# Reshaping a minibinder against a DUF5069 domain-containing protein

A tryptophan on this DUF5069 domain-containing protein sits among methionines and aromatic rings, forming a hydrophobic patch beside a loop with acidic side chains. An 80-residue helical minibinder is modelled across both. Every structure and outcome here is a computational estimate, and none has been measured.

Target sequence: MIPFDSATTESSVFGPPDEGPNSKHIMSSINAPDLNTGFPRSPRETIGGYVVAARTLDKCRAEIAGTAGEYHYDCPLDQMFLEFVGISSSDFKEFVATGADDEAVAKWLSENGKQHSKEEIVLWNNDLRYKRISEMPTNLQVFLEDYIAEFIPKDKVVYHWFDVYDYEEGRL

Starting binder: MEKVKKKLEEFLENLMGKERGIALALIFAAFYIMIENEKDEEKAEEKLDRMIEWVKKAAEKLKEKYGDLDEEDALKKIRF

Here is the predicted structure of the unmutated complex.
Amino acid sequence: MIPFDSATTESSVFGPPDEGPNSKHIMSSINAPDLNTGFPRSPRETIGGYVVAARTLDKCRAEIAGTAGEYHYDCPLDQMFLEFVGISSSDFKEFVATGADDEAVAKWLSENGKQHSKEEIVLWNNDLRYKRISEMPTNLQVFLEDYIAEFIPKDKVVYHWFDVYDYEEGRL
Amino acid sequence: MEKVKKKLEEFLENLMGKERGIALALIFAAFYIMIENEKDEEKAEEKLDRMIEWVKKAAEKLKEKYGDLDEEDALKKIRF
């Protein structure tokens, strides 16, 4: 891979796919969401079979592109995913900075992450995506009771931790 | 592990102020789950300390980005 000369352009025109000098500090062209005006994918959505991963990837891409808005890559939820796959947040970000698409990220996770069985992945996914609000500390449950009463329509059901993300971000 | 969980609860109560934000609730849920998954009490406390620092840094970034925010308002705008 030919490095970019970072003195040439920092915004890096890797727009044409087959060019661009390779510099550790020059960002590749990344198809990042604009999280100033939109939302990352749901924590329920998978990449490589892992819940949270699609959301973490969106925020990582947006951080690299400078379009993260109020969202923060490497938040505690992202750290749960990264710790499970055994990949540091800096290593993940470095790979994402190459401009890898979702399929490439899924492949990279399988090749460079901890080798979990299918059963281990399913159990980890279910522990998160089916985490009920009733399993949380009482003070969080009391807070969410007030939030639900004020902001979520009365005919909607809020059972799971991830429901709160999806309601907040308009997917439910 | 009750000591670490109590420290987490005290941290979030000190930050919530009079108005509670959904972002802080999601932060609390995430921290609680990470602490619950950690069996070593010393490692759990180290994780909690790093997470508290993470929240402070995120709030500072938002205060710089939006200006006029006090710390409580910045904390309400943090998103996961």
């Amino acid at each position: 891979m030919i490095p970019f000369d970072s003195a040439t352009t920092e915004s890096s025109v890797f727009g044409p796919p087959d060019e661009g000098p390779n510099s550790k500090h020059i960002m590749s062209s990344i198809n990042a969401p604009d999280l100033n005006t939109g939302f990352p994918r749901s924590p329920r959505e998978t990449i490589g079979g892992y819940v949270v991963a699609a959301r973490t990837l969106d925020k990582c891409r947006a951080e690299i592109a400078g379009t993260a808005g109020e969202y923060h890559y490497d938040c505690p939820l992202d750290q749960m995913f990264l710790e499970f796959v055994g990949i540091s947040s800096s290593d993940f970000k470095e790979f994402v900075a190459t401009g890898a698409d979702d399929e490439a990220v899924a492949k990279w996770l399988s090749e460079n992450g901890k080798q979990h069985s299918k059963e281990e992945i399913v159990l980890w996914n279910n522990d998160l995506r089916y985490k009920r609000i009733s399993e949380m500390p009482t003070n969080l449950q009391v807070f969410l009771e007030d939030y639900i009463a004020e902001f979520i329509p009365k005919d909607k059901v809020v059972y799971h931790w991830f429901d709160v993300y999806d309601y907040e971000e308009g997917r439910l | 592990m009750e000591k670490v969980k109590k420290k987490l609860e005290e941290f979030l109560e000190n930050l919530m102020g009079k108005e509670r934000g959904i972002a802080l609730a999601l932060i609390f849920a995430a921290f609680y789950i990470m602490i619950e998954n950690e069996k070593d009490e010393e490692k759990a406390e180290e994780k909690l300390d790093r997470m508290i620092e993470w929240v402070k840094k995120a709030a500072e970034k938002l205060k710089e980005k939006y200006g006029d925010l006090d710390e409580e308002d910045a904390l309400k705008k943090i998103r996961f």

Binder helix 2 covers target W161, M136, F143 and Y165, while helix 3 and the C-terminal tail follow the target's stretch from E70 to P76. Each variant is compared with the parent sequence, the best design so far. All substitutions are in the binder.

## 1. L26->Y and W54->F

Together, L26->Y and W54->F are predicted to be harmless, and the parent sequence stays. In helix 2, Y26 keeps leucine's contacts with target V164 and Y165, reaches E168 and hydrogen-bonds to the V164 backbone. In helix 3, F54 preserves the ring packing but cannot donate tryptophan's hydrogen bond to the target D74 backbone. Gains and losses may cancel.

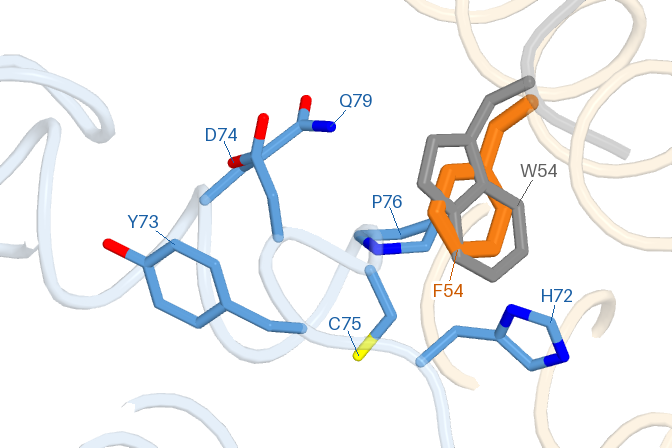
W54->F beside target H72, D74, C75 and P76, with the old side chain gray, the new one orange and target residues blue. Throughout, dashed lines are the polar contacts of just the one model drawn; the text follows the consensus of the predictions, so the two can differ.

## 2. K61->P

K61->P makes no appreciable difference in silico and is not kept. This helix 3 lysine only grazes target H72, and proline makes no lasting contact. Proline usually strains a helix, but no net penalty appears here.

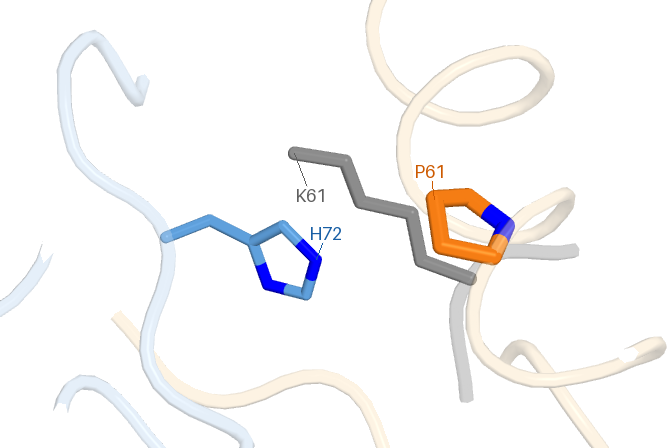
K61->P near target H72.

## 3. E9->D and L26->R

Predicted affinity holds level with E9->D and L26->R, so neither is retained. D9, in helix 1, gains a hydrogen bond to target N139. R26 forms salt bridges with target E168 and E169, but leaves V164 and approaches the positive R55, which may offset the attraction.

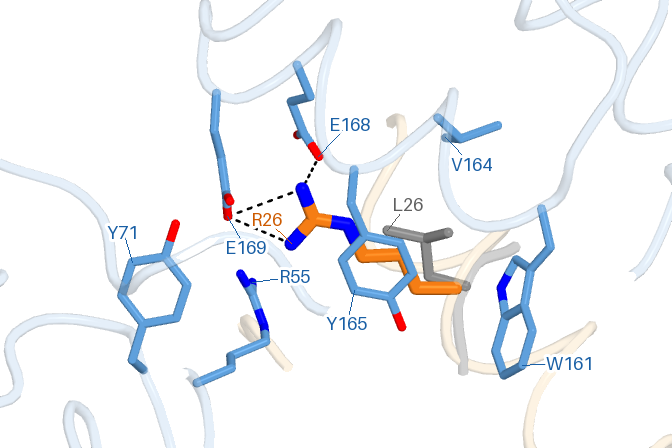
L26->R among target R55, V164, Y165, E168 and E169.

## 4. F28->L and L62->K

The variant with F28->L and L62->K ties with the parent sequence in silico and is set aside. The smaller L28, in helix 2, largely withdraws from target P137 and L140. K62, in helix 3, gains a salt bridge to target E70 and hydrogen bonds to that loop. Binder K77 loses its own bridge to E70, so one lysine seems merely to replace another.

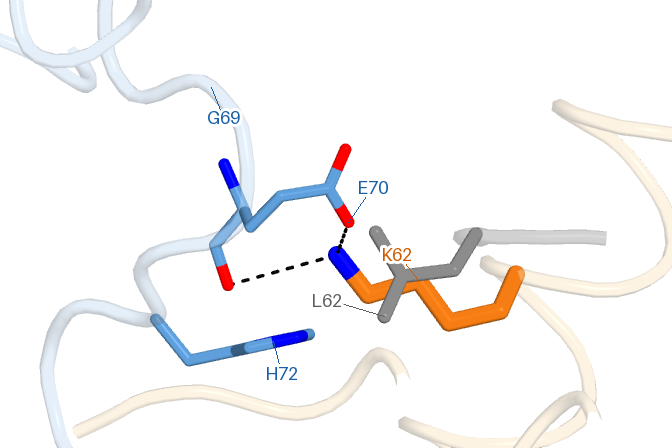
L62->K beside target G69, E70 and H72.

## 5. R79->Y

R79->Y is expected to leave affinity about the same and is not adopted. In the tail, tyrosine gives up the salt bridge to target E168 and hydrogen bonds to Y71 and H72. It still lies against target E70 and Y71 and pairs with the E70 backbone, which may be enough.

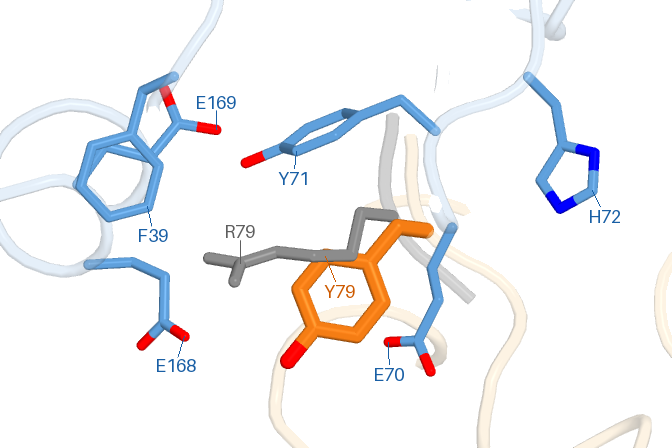
R79->Y near target E70, Y71, H72 and E168.

## 6. I22->Y

With I22->Y, the prediction hardly moves and the parent sequence stands. Isoleucine in helix 2 nestles among target F143, Y147 and V164. Tyrosine retains Y147 and exchanges the others for E168, apparently an even trade.

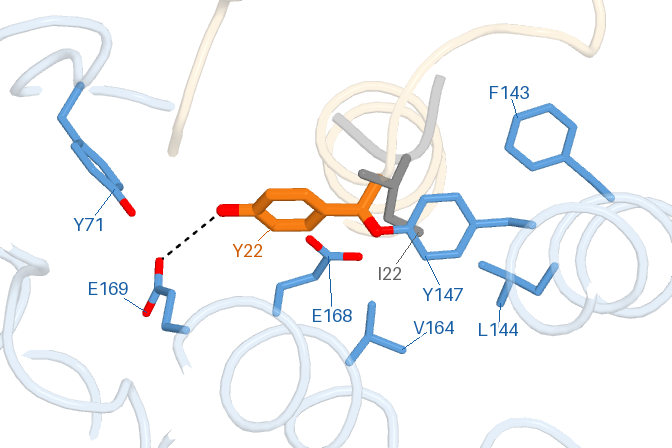
I22->Y among target F143, Y147, V164 and E168.

## 7. A25->N

A25->N is predicted to be harmless and goes no further. The longer side chain in helix 2 adds target L140 to alanine's contact with F143. Changes elsewhere are mixed: binder I27 meets target P76, while binder M16 leaves target F143.

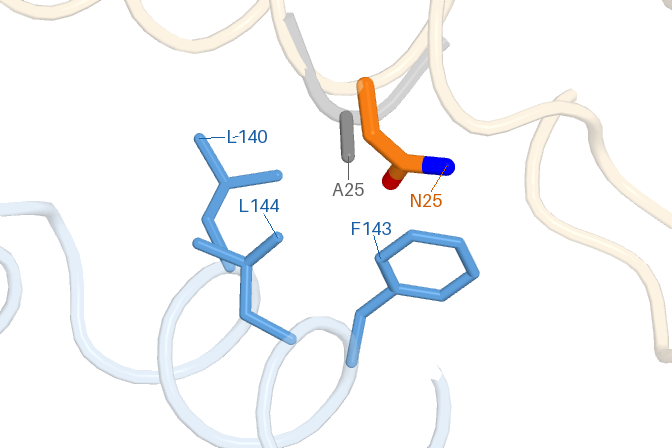
A25->N beside target L140, F143 and L144.

## 8. L26->I

L26->I matches the parent sequence in silico, so leucine stays. Both isomers rest against target V164 and Y165, suggesting that this surface is indifferent to where the side chain branches.

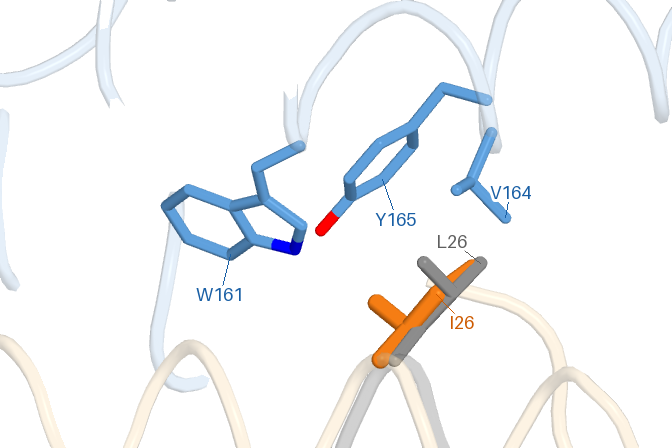
L26->I near target W161, V164 and Y165.

## 9. I22->L and W54->F

No change in affinity is expected from I22->L with W54->F, and the pair is dropped. L22 keeps target Y147 and V164 but swaps F143 for E168. F54 again covers the same target surface as tryptophan, without its hydrogen bond.

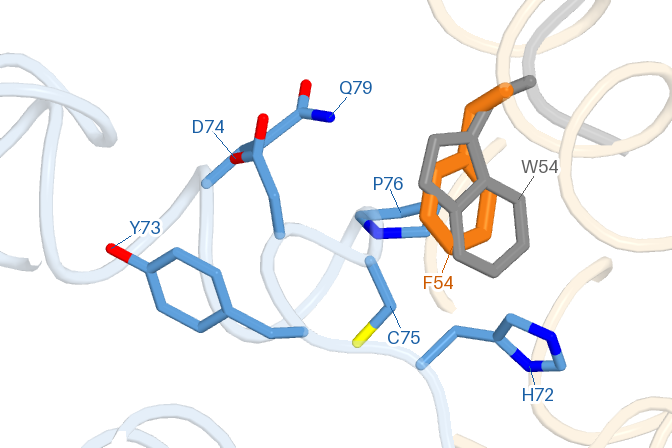
W54->F against target H72, D74, C75 and P76.

## 10. R20->S and K77->V

R20->S and K77->V are jointly neutral in silico, leaving the parent sequence in place. Neither residue at loop position 20 engages the target steadily. In helix 4, valine removes the salt bridge to target E70, which appears dispensable.

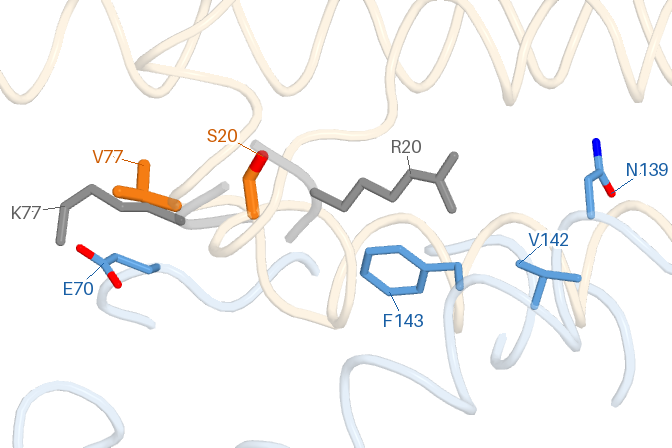
K77->V and R20->S with target E70, N139, V142 and F143.

## 11. W54->F

On its own, W54->F outperforms the parent sequence in silico and is carried forward. Phenylalanine still lies over target H72, D74, C75 and P76, so the lost hydrogen bond seems unnecessary. Binder I27 now reaches target P76, and binder F80 leaves target Y165 while meeting H72 and making a backbone hydrogen bond to K59.

A smaller ring may let the neighbouring segments settle better. However, the same substitution brings no gain in variants 1 and 9, and the contacts do not establish why.

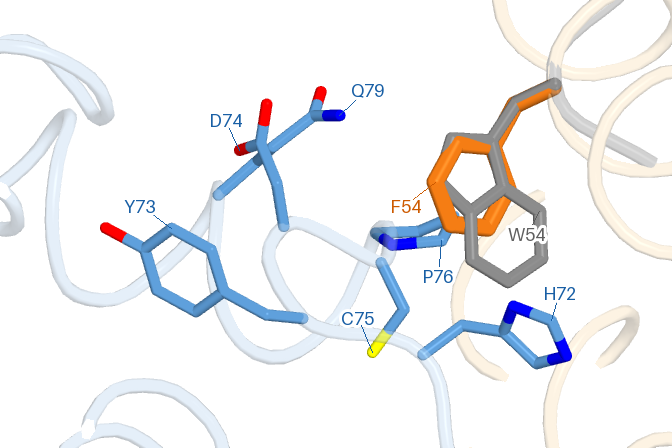
W54->F with target H72, Y73, D74, C75, P76 and Q79.

## 12. I22->A and R79->L

Combining I22->A with R79->L is predicted to be very harmful, and both are rejected. The binder can no longer be placed reliably, so its new contacts are unknown. Alanine is probably too short to span target F143, Y147, V164 and E168, and leucine cannot reproduce arginine's polar side-chain bonds to target E70 and Y71. Both positions tolerate bulky replacements in earlier variants, and either substitution, or their combination, could be responsible.

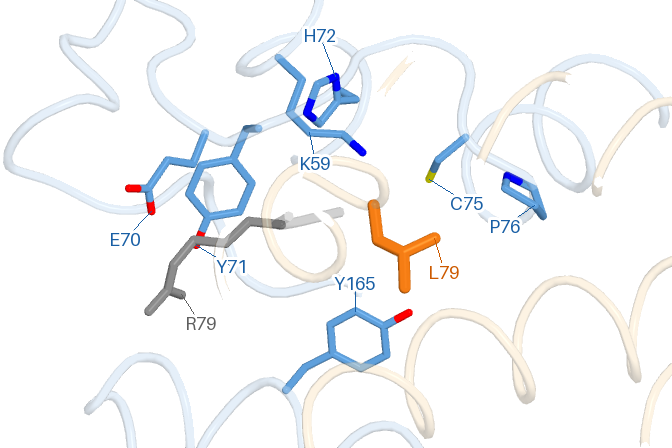
R79->L near target E70, Y71 and H72, with the variant laid onto the earlier design's pose.

## 13. E9->N and A25->E

E9->N with A25->E is expected to enhance affinity, and both enter the parent sequence. The direct contacts explain little: N9 loses a marginal touch on target N139, and E25 meets target F143 as alanine does. Elsewhere, binder R50 gains a salt bridge to target D74 and contact with Q79, while binder A29 moves from target M136 and W161 to L140. The benefit may come from this reseating, and cannot be assigned to either substitution.

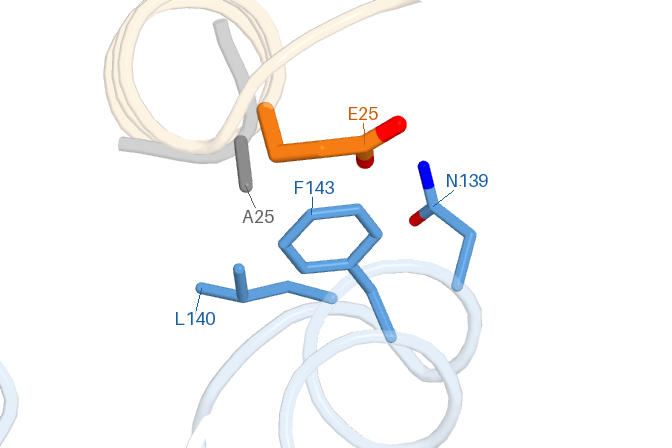
A25->E beside target N139, L140 and F143.

## 14. R79->Y and F80->W

The variant carrying R79->Y and F80->W underperforms by a wide margin in silico and is discarded. Y79 maintains backbone pairing with the target loop but loses the bridge to target E168 and the hydrogen bond to Y71. The terminal W80 keeps target Y165 and trades E168 for C75 and P76, while binder R50 releases target D74 and Q79.

R79->Y alone is neutral in variant 5, so tryptophan's bulk, or two large adjacent rings, is a plausible cause. The parent sequence has changed since then, which limits the comparison.

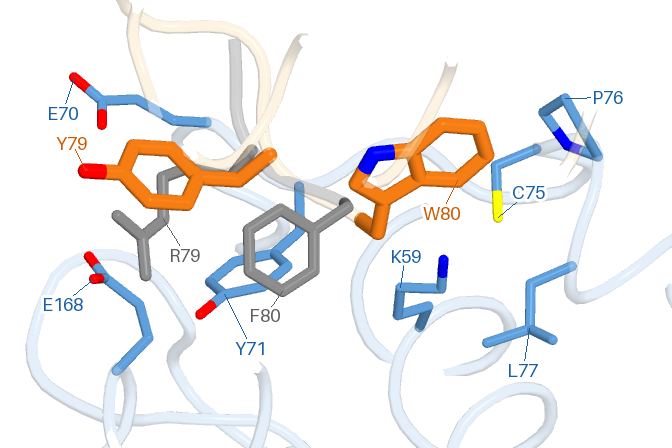
F80->W and R79->Y among target E70, Y71, C75, P76 and E168.

## 15. I33->L and F80->I

A large gain in affinity is predicted for I33->L with F80->I, and this variant becomes the parent sequence. In helix 2, L33 retains target M80, K131, M136 and W161 and adds P137. Binder I80 keeps target Y165, exchanges E168 for C75, and hydrogen-bonds through its backbone to K59 as well as R55. Its neighbour R79 gains contact with target F39 and backbone pairing with H72.

Leucine may fit the hydrophobic patch better, and a compact terminal residue may let the tail lie closer. Neither substitution is tested alone.

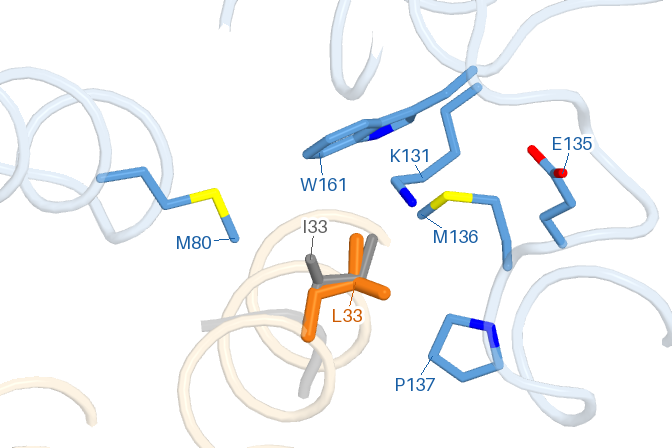
I33->L among target M80, K131, M136, P137 and W161.

## 16. L12->F

L12->F is expected to reduce affinity sharply, so leucine remains. Neither side chain at this helix 1 position contacts the target steadily, suggesting an indirect effect, perhaps through the binder's own packing. Binder F28 gains target P137, but binder R79 loses target F39 and binder E38 approaches the like-charged target E83.

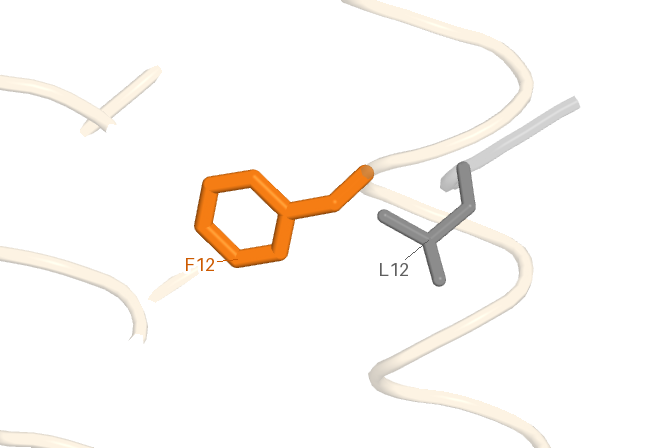
L12->F, with no target residue close enough to draw.

## 17. R20->P

R20->P is predicted to be strongly harmful and is not kept. Both residues only brush target F143, so direct contacts do not explain the loss. Serine is tolerated here in variant 10, suggesting that proline's rigid backbone distorts the loop before helix 2. Again, binder R79 leaves target F39 and binder E38 nears target E83.

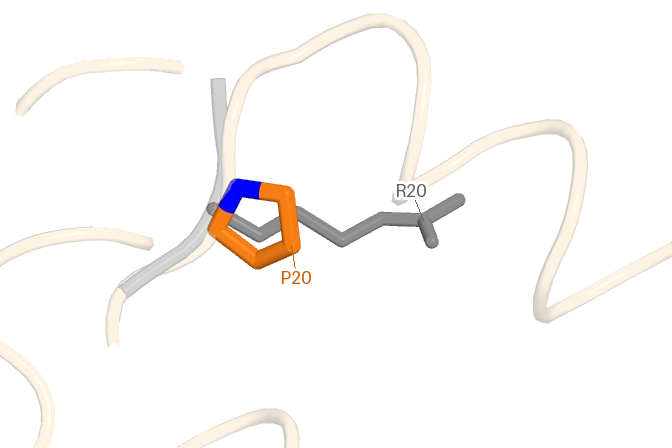
R20->P, with no target residue near enough to be shown.

## 18. L33->A and R50->M

With L33->A and R50->M, the design greatly underperforms in silico, and the parent sequence is retained. Alanine vacates the patch around target M80, M136 and W161, while methionine in helix 3 loses arginine's hold on target D74 and Q79. The binder shifts, and its I27 and A30 leave target P76. Lost hydrophobic burial and lost charge pairing could both contribute.

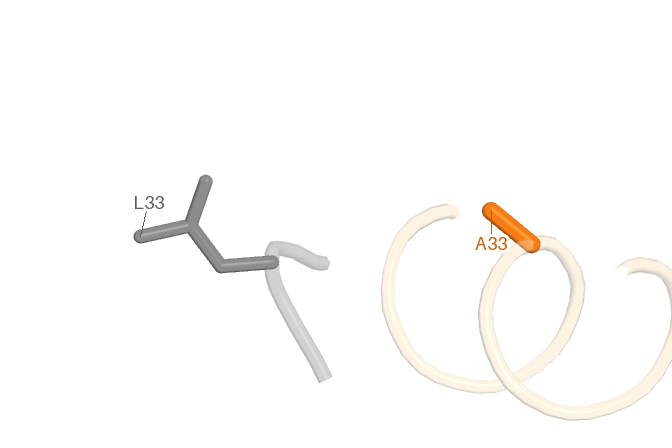
L33->A with the old binder laid onto the new pose and no target residue close enough to draw.

## The resulting design

Variant 15 is the overall best, carrying E9->N, A25->E, I33->L, W54->F and F80->I. It far outperforms the starting binder in silico, and its interface is predicted with confidence.

Final binder: MEKVKKKLNEFLENLMGKERGIALELIFAAFYLMIENEKDEEKAEEKLDRMIEFVKKAAEKLKEKYGDLDEEDALKKIRI

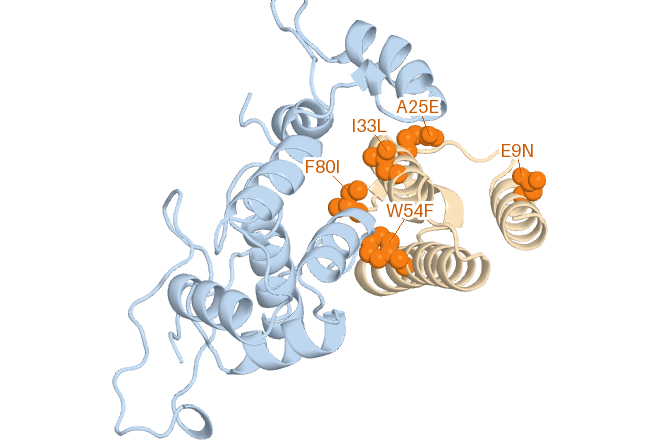
The whole final complex, with the target pale blue, the binder pale orange and side chains that differ from the start as orange spheres.

## What this target wants from a binder

The predictions favor a hydrophobic face on helix 2, with leucine at position 33 against target M80, M136 and W161, and substantial side chains at positions 22 and 26 near target Y147, V164 and Y165. The latter two positions accept several shapes. On helix 3, they favor phenylalanine at 54 over target H72 to P76, and the best design pairs binder R50 with target D74.

In the tail, the favored arrangement has arginine at 79 and a compact hydrophobic residue at 80, with their backbones bonding to target E70, H72, R55 and K59. Binder L33 and I80 are supported only as a pair, as are N9 and E25.

The predictions argue against alanine at 22 or 33 combined with loss of arginine at 79 or 50 respectively, and against a tyrosine-tryptophan tail. Extra salt bridges from positions 26 and 62 bring no computed gain in the pairs tried. Positions with little target contact also need care, since phenylalanine at 12 and proline at 20 are each predicted to reduce affinity greatly.